# Reading an Interface: A Three-Helix Minibinder on a Bacterial Four-Helix Bundle

The target is a four-helix bundle protein from bacteria, and the sequence used may be only one domain of it. Structures and outcomes here were all computed, so statements about binding are model predictions, not experimental findings.

Target sequence: MNKEELKARTKKYALRVIKLVEALPKTTTGRTIGNQLIRSGTSIGANYRAALRARSKLEFIAKLGIVVEEADESAFWLEIIITTSEGQSEKVF

Starting binder sequence: MNKEALRKFLSEDAVADDLAFLRFLRAIADYAYSNGYPDFADDDDDDGDDDEGDEILVEAVRAARAELRAR

A model of the two together, with the target as the first chain:
């Protein structure tokens, strides 16, 4: 996977996140988790694109650090949604 | 309501691909941090141009694939 393919994949993920969040229940829990996932999930691609524009090694690595932070947070929220929706605690939503 | 759409979305193989992709991004960044940073004392250096960023990214992608495949 080259840098252009990775850029496209981060955009694809952000669009999938938006679609998922629109399908969440309109409850306090659904809105709260959805807001966190949208912010983190769309920030991955935005910060990756910033890394590609970096003018120094230090800036490149710093932006990738932000990408990893947002990816970890996004994964956490996505896993929470999966676990909650698989019937372990559907009432939570 | 979109209960069925949510269940269908979450049950697709695409969600597993999303999670794998997020782990892949971590591996890329970890590699780049570990291997693309040793000479950062000179961050205004001409060697810090866009060509060096591309090389770090290429090697990080290769290393990340190898690491994830081993698991």
């Amino acid at each position: 996977m080259n840098k252009e393919e990775l850029k496209a994949r981060t955009k694809k993920y952000a669009l999938r996140v938006i679609k998922l969040v629109e399908a969440l229940p309109k409850t306090t829990t659904g809105r709260t988790i959805g807001n966190q996932l949208i912010r983190s999930g769309t920030s991955i691609g935005a910060n990756y694109r910033a890394a590609l524009r970096a003018r120094s090694k230090l800036e490149f690595i710093a932006k990738l650090g932000i990408v990893v932070e947002e990816a970890d947070e996004s994964a956490f929220w996505l896993e929470i949604i999966i676990t909650t929706s698989e019937g372990q605690s559907e009432k939570v939503f | 309501m979109n209960k069925e759409a949510l269940r269908k979305f979450l049950s697709e193989d695409a969600v597993a691909d999303d999670l794998a992709f997020l782990r892949f991004l971590r591996a890329i960044a970890d590699y780049a941090y570990s291997n693309g940073y040793p000479d950062f004392a000179d961050d205004d250096d001409d060697d810090g141009d866009d060509d060096e960023g591309d090389e770090i990214l290429v090697e990080a992608v290769r290393a990340a694939r190898a690491e994830l495949r081993a698991r």

## The starting design and how it sits

The binder was a small protein of three helices, with a long, strongly acidic loop between helix 2 and helix 3. Helix 2 lay along the middle of the interface. Its Leu22 sat among the target's Tyr13, Ala71, Ser74 and Ala75, while its Asp18 and Arg26 formed salt bridges with oppositely charged target residues. Helix 1 placed Phe9 and Leu10 near the target's Leu20 and Ile81. Helix 3 rested Ile56 and Leu57 against the target's Phe60 and Lys3. Each trial below was compared with the best design so far, which at first was this one.

## The centre of helix 2 and the start of helix 3

Trial 1 combined two helix 2 mutations, tryptophan in place of Leu22 and phenylalanine in place of Ile28. Versus the best design so far, this variant was probably the weaker binder, and it was set aside. Leu22 had been well surrounded by the target, while Ile28 only grazed the target's Leu6. The model could not place either new side chain reliably. Both are bulkier than what they replaced, so crowding is a plausible cause, but the pair cannot be separated.

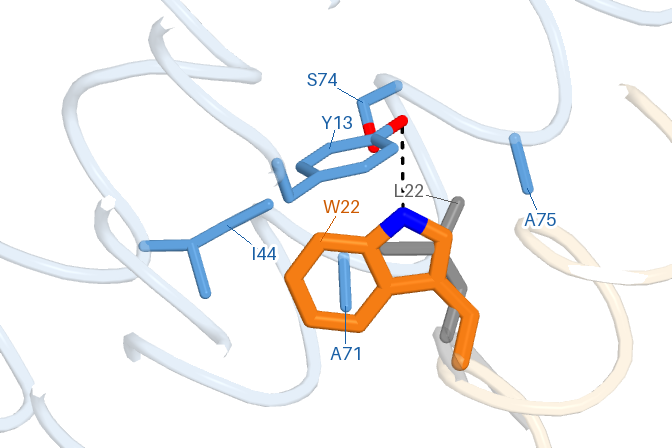
Tryptophan in place of Leu22 (new side chain orange, old one gray), with the target's Tyr13, Ile44, Ala71, Ser74 and Ala75 in blue. Each close-up shows one of several predicted models, with close polar atoms joined by dashes; the text counts only contacts that most of the models share.

Trial 2 tested tyrosine in place of Glu52, at the start of helix 3. The resulting binder was predicted to be about as tight as the best design so far, which stayed unchanged. Glu52 had paired its negative charge with the target's Lys57. Tyr52 lost that salt bridge but still lay against Lys57, and the binder's Tyr37 lost its contact with the target's Leu58. Perhaps the aromatic ring, resting on the lysine's carbon chain, made up for the missing charge.

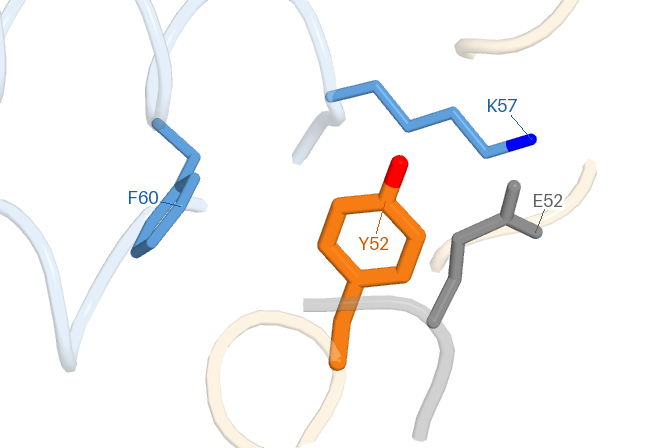
Tyrosine in place of Glu52, shown with the target's Lys57 and Phe60.

## Helix 1 and its neighbours on helix 2

Trial 3 put phenylalanine in place of Leu10 on helix 1 and leucine in place of Ile28 on helix 2. Together these were likely a setback, and the best design so far was kept. Leu10 had nestled against the target's Ile81 and Ile82; Ile28 was still at the margin, near Leu6. Neither replacement had a dependable modelled position. The larger ring at position 10 may have fitted poorly, though the trial does not show which mutation mattered.

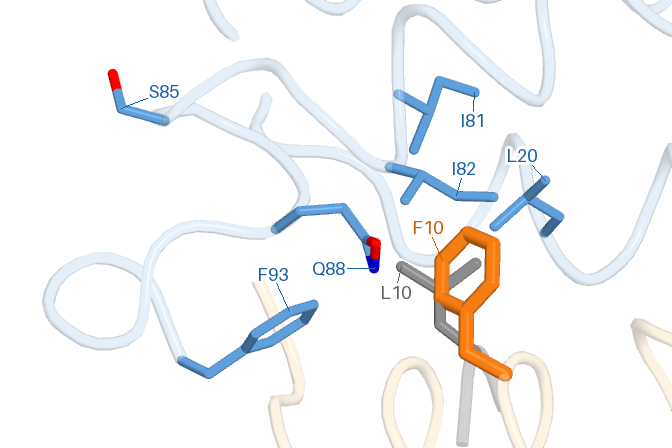
Phenylalanine in place of Leu10, shown with the target's Leu20, Ile81, Ile82, Ser85, Gln88 and Phe93.

Trial 4 placed arginine in place of Glu12 and glutamine in place of Ala32, both on helix 2. This variant was predicted to bind the target less tightly than the best design so far, and it was not carried forward. Glu12 had lain close to the target's Arg16, and Ala32 close to its Ile61 and Leu64, both lightly. The new side chains could not be located with confidence. Arg12 would bring positive charge towards a positive residue, which may have hurt, but Gln32 could equally be responsible.

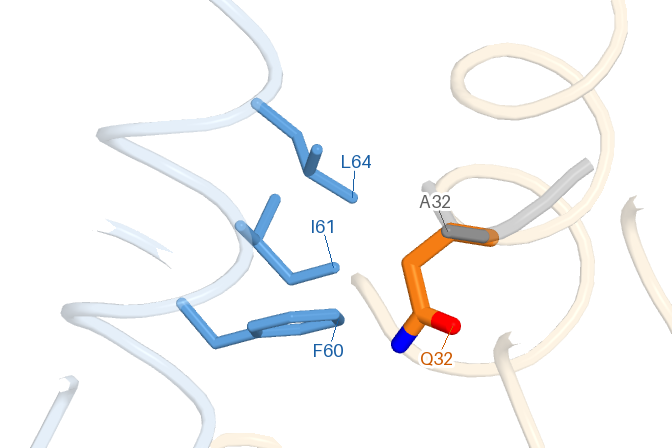
Glutamine in place of Ala32, shown with the target's Phe60, Ile61 and Leu64.

Trial 5 joined lysine in place of Leu22 with phenylalanine in place of Tyr33, again on helix 2. With both in the binder, predicted affinity for the target fell, and the best design so far stood. Leu22 had filled a largely greasy spot beside the target's Tyr13, Ala71 and Ala75, and Tyr33 had leaned on its Ile61. Neither new residue was reliably placed. A charged lysine probably suits the first site badly, but this pair alone does not prove it.

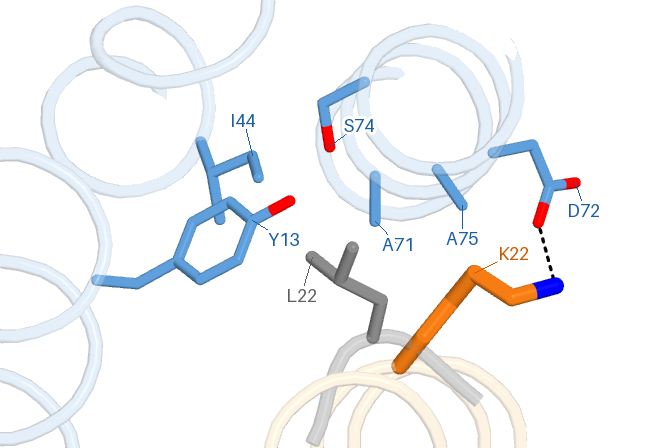
Lysine in place of Leu22, shown with the target's Tyr13, Ile44, Ala71, Asp72, Ser74 and Ala75.

## Helix 2, the loop and the far end of helix 3

Trial 6 combined phenylalanine in place of Leu19 on helix 2 with tyrosine in place of Phe40 in the loop. Versus the best design so far, this was probably the stronger binder, and it took over that role. Phe19 kept Leu19's contacts with the target's Ala75, Leu78 and Glu79 and added Ile82. Tyr40 had no lasting contact, whereas Phe40 had touched Lys57 and Ile61. The wider reach of the ring at position 19 is a reasonable explanation, though the trial did not test it alone.

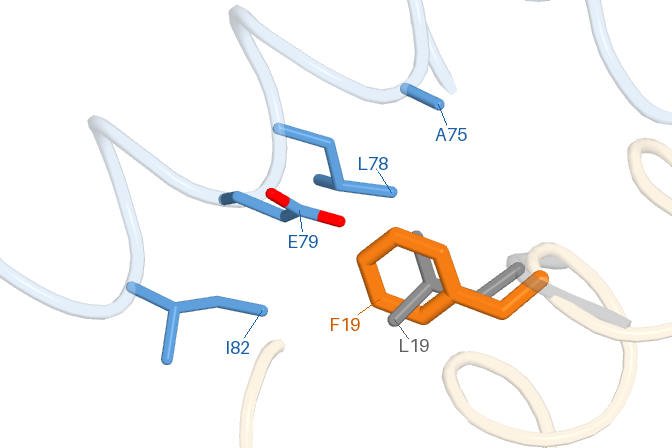
Phenylalanine in place of Leu19, shown with the target's Ala75, Leu78, Glu79 and Ile82.

Trial 7 tested glutamate in place of Arg65, near the end of helix 3. The resulting binder was predicted to be tighter than the best design so far, and the mutation was carried forward. Arg65 had only skimmed the target's Met1; the side chain of Glu65 hydrogen-bonded to that residue's backbone. Negative charge probably suits the target's positively charged amino terminus. Contacts also shifted along helices 1 and 2, with some gained and others lost.

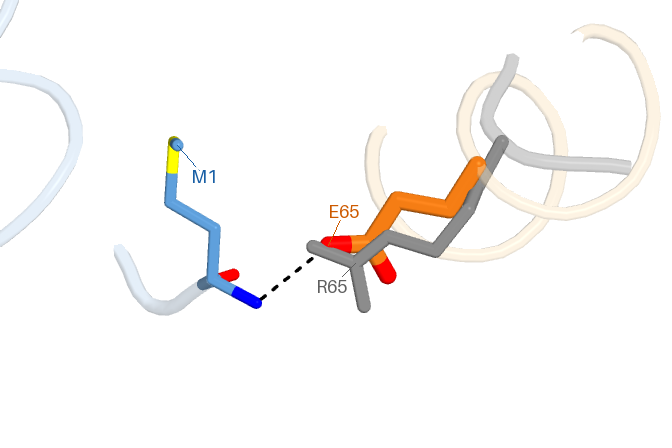
Glutamate in place of Arg65, shown with the target's Met1.

Trial 8 put methionine in place of Leu57 on helix 3. This was likely a setback, and the best design so far was retained. Leu57 had touched the target's Lys3, Tyr48 and Phe60. Met57 held on to Tyr48 and Phe60 but lost Lys3. Methionine is also more flexible than leucine, so it may hold its place against the target less firmly.

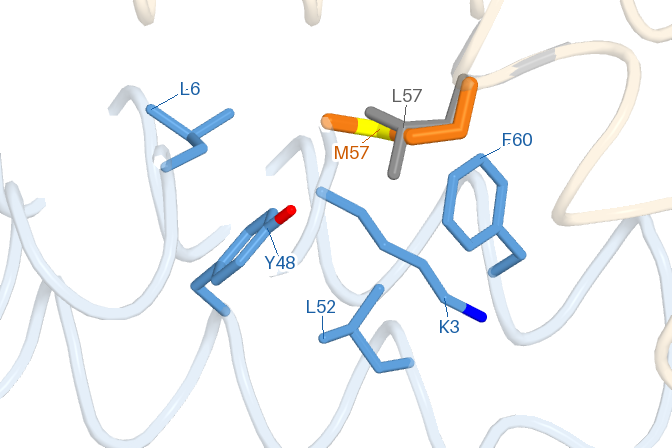
Methionine in place of Leu57, shown with the target's Lys3, Leu6, Tyr48, Leu52 and Phe60.

## Helix 2 again, with the face of helix 1

Trial 9 tested lysine in place of Leu22 by itself. This variant was predicted to bind the target far less tightly than the best design so far, and it was dropped. Leu22 had been in contact with the target's Tyr13, Ala71 and Ala75, and Lys22 had no trustworthy modelled position. With no partner mutation involved, the likely reason is that a charged side chain is costly in this mostly nonpolar setting.

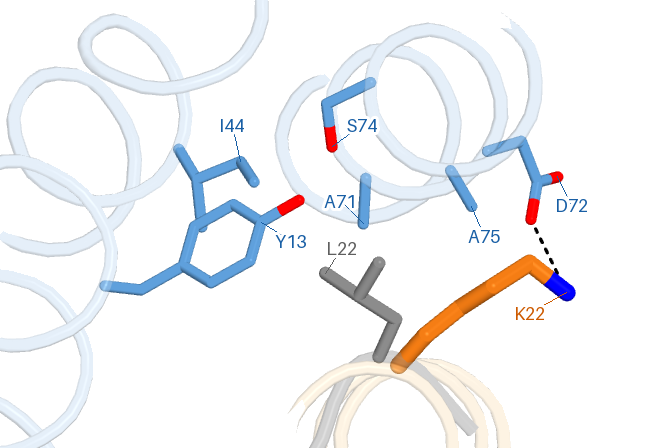
Lysine in place of Leu22 as a single mutation, shown with the target's Tyr13, Ile44, Ala71, Asp72, Ser74 and Ala75.

Trial 10 put glycine in place of Ala32 on helix 2. With it in the binder, predicted affinity for the target fell, and alanine stayed. Ala32 had made only light contact with the target's Ile61 and Leu64, and Gly32 made none that lasted. Elsewhere, Tyr37 gained Ile61 while Glu52 lost Lys57. Glycine tends to loosen helices, which may matter more here than the small contact lost.

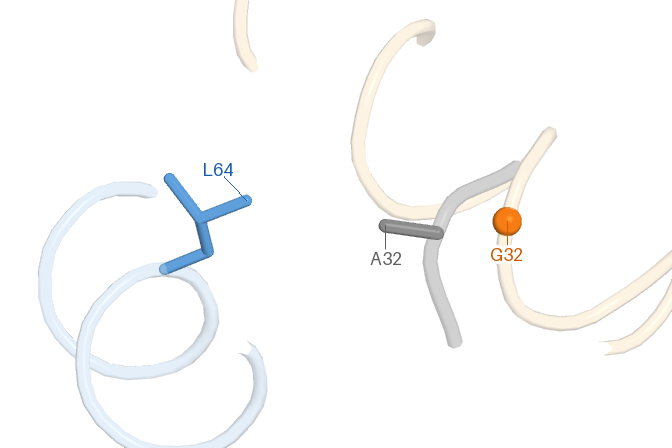
Glycine in place of Ala32, shown with the target's Leu64.

Trial 11 tested histidine in place of Asp18 on helix 2. Versus the best design so far, this was probably the weaker binder, and Asp18 was kept. Asp18 had formed a salt bridge with the target's Arg16 while also touching Tyr13 and Leu78. His18 kept the last two but lost Arg16 altogether. Losing a negative charge opposite an arginine is the likeliest cause.

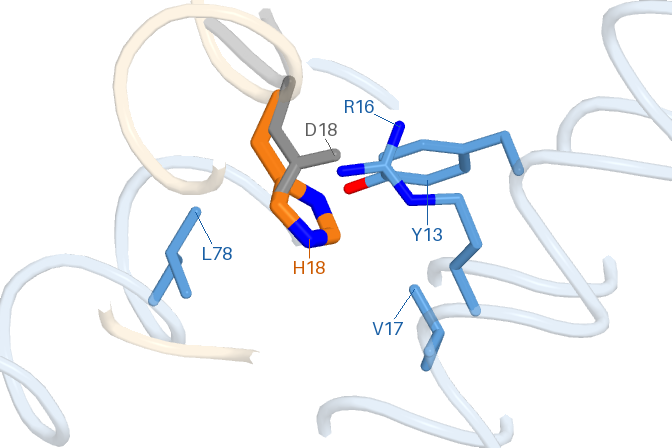
Histidine in place of Asp18, shown with the target's Tyr13, Arg16, Val17 and Leu78.

Trial 12 put leucine in place of Phe9 on helix 1. The resulting binder was predicted to be tighter than the best design so far, and it became the new reference. Yet Leu9 made the same contacts as Phe9: a hydrogen bond from its own backbone to the target's Arg16, and packing against Lys19 and Leu20. Further away, Tyr37 gained Ile61 and Glu52 lost its salt bridge with Lys57. These contacts do not explain the gain.

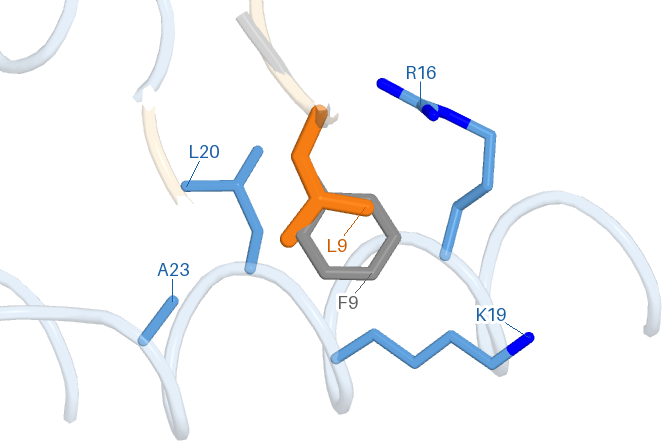
Leucine in place of Phe9, shown with the target's Arg16, Lys19, Leu20 and Ala23.

Trial 13 placed serine in place of Ala29 on helix 2. This was likely a wash, and the best design so far did not change. Ala29 had rested on the target's Val68; Ser29 touched both Leu64 and Val68. The binder's Lys3 lost its salt bridge with the target's Glu90. Serine is nearly as small as alanine, which may be why so little changed.

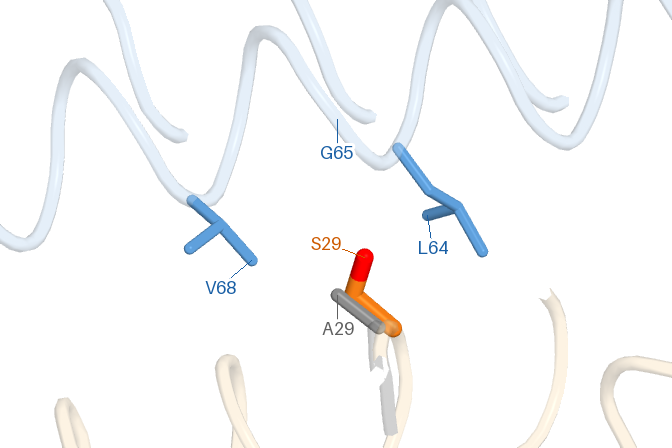
Serine in place of Ala29, shown with the target's Leu64, Gly65 and Val68.

## The helix ends and the acidic loop

Trial 14 combined histidine in place of the binder's Met1 with isoleucine in place of Gly53, at the start of helix 3. This variant was predicted to bind the target more tightly than the best design so far, and both mutations were carried forward. His1 lost Met1's contact with the target's Pro25. Ile53 met Ala54, Ser56, Lys57 and Phe60, where Gly53 had scarcely reached Phe60. The added nonpolar side chain probably helped, though the two mutations were not separated.

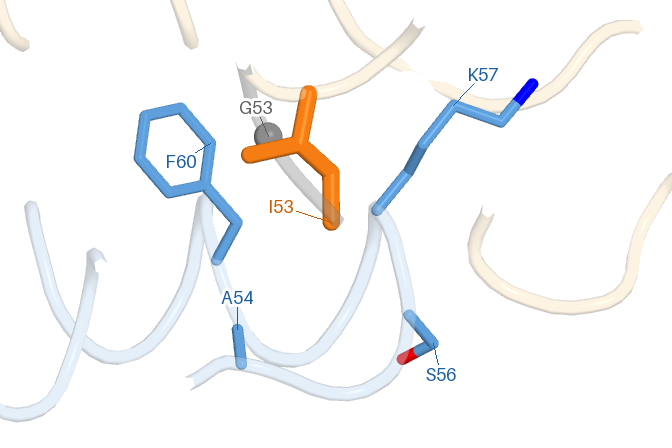
Isoleucine in place of Gly53, shown with the target's Ala54, Ser56, Lys57 and Phe60.

Trial 15 joined leucine in place of Phe24 with alanine in place of Gly36, both on helix 2. With the pair in the binder, predicted affinity for the target rose, and this became the best design so far. Leu24 had a fainter contact with the target's Met1 than Phe24 had. Ala36 settled against Ile61, and its backbone hydrogen-bonded to Lys57. Alanine favours helix more than glycine does, which may have steadied this stretch, but the credit remains shared.

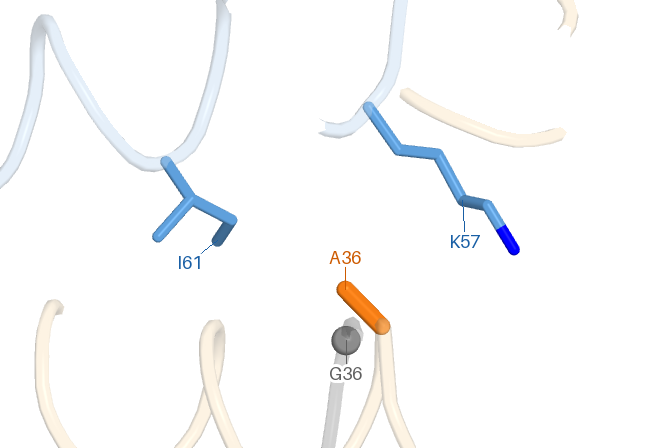
Alanine in place of Gly36, shown with the target's Lys57 and Ile61.

Trial 16 tested isoleucine in place of Gly48 in the acidic loop. Versus the best design so far, it was probably an equally good binder, so Gly48 stayed. Ile48 touched the target's Arg55, Ser56 and Lys57, and its backbone hydrogen-bonded to that of Arg55. Meanwhile, Glu52 and Asp54 lost their salt bridges with Lys57 and Lys3. The gains and losses may simply have offset each other.

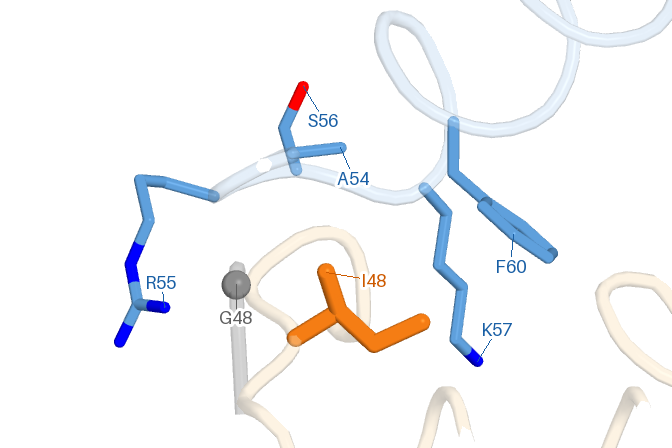
Isoleucine in place of Gly48, shown with the target's Ala54, Arg55, Ser56, Lys57 and Phe60.

Trial 17 placed serine in place of Ala29 once more, now in the updated design. The resulting binder was predicted to be about as tight as the best design so far, which was left as it was. Both residues made only slight contact with the target's Leu64 and Val68, with Ser29 also near Gly65. The similar size of the two side chains again fits the small effect.

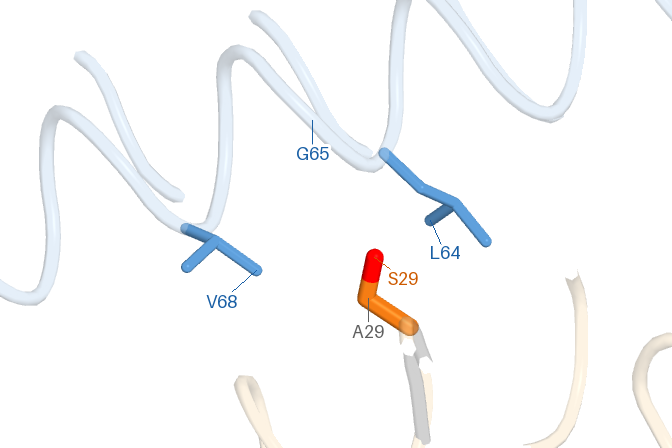
Serine in place of Ala29 in the updated design, shown with the target's Leu64, Gly65 and Val68.

Trial 18 put alanine in place of Tyr33 on helix 2. This was likely a wash, and Tyr33 remained. Tyr33 had lain against the target's Ile61, and the much smaller Ala33 still did. That surviving contact may be why the ring could be spared.

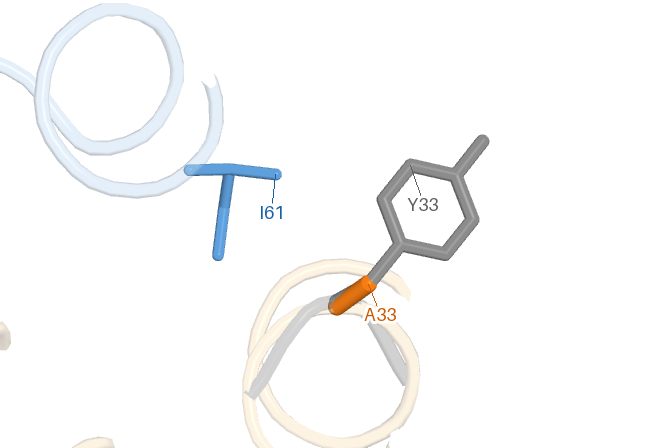
Alanine in place of Tyr33, shown with the target's Ile61.

The overall best was therefore the design from Trial 15, predicted to bind far more tightly than the starting one.

Final binder sequence: HNKEALRKLLSEDAVADDFAFLRLLRAIADYAYSNAYPDYADDDDDDGDDDEIDEILVEAVRAAEAELRAR

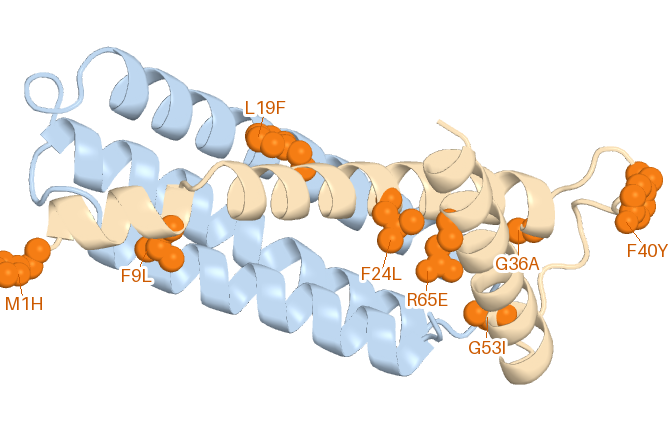
The whole final complex, with the target in pale blue, the binder in pale orange and the side chains that differ from the start as orange spheres.

## What this target wants from a binder

The predictions favor a nonpolar core on helix 2. Position 22 is the clearest case: leucine suits the site by the target's Tyr13, Ala71 and Ala75, and lysine should be avoided. Tryptophan there also fared poorly, but only alongside another mutation. Phenylalanine at position 19 looks promising beside Leu78 and Ile82, with the same caution.

Charge should match its surroundings. Aspartate at position 18 suits the target's Arg16, and glutamate at position 65 suits the backbone at Met1. The salt bridge from Glu52 to Lys57 seems less essential, since tyrosine did about as well there.

Leucine is favored at position 9 and, over methionine, at position 57. At position 32, alanine is preferred to glycine. Isoleucine at position 53 and alanine at position 36 came with gains, each as part of a pair. Positions 29, 33 and 48 tolerated the single mutations tried, so they offer room for change but little predicted gain so far. The changes at positions 10, 12 and 28 were tested only in losing pairs, and their separate effects remain open.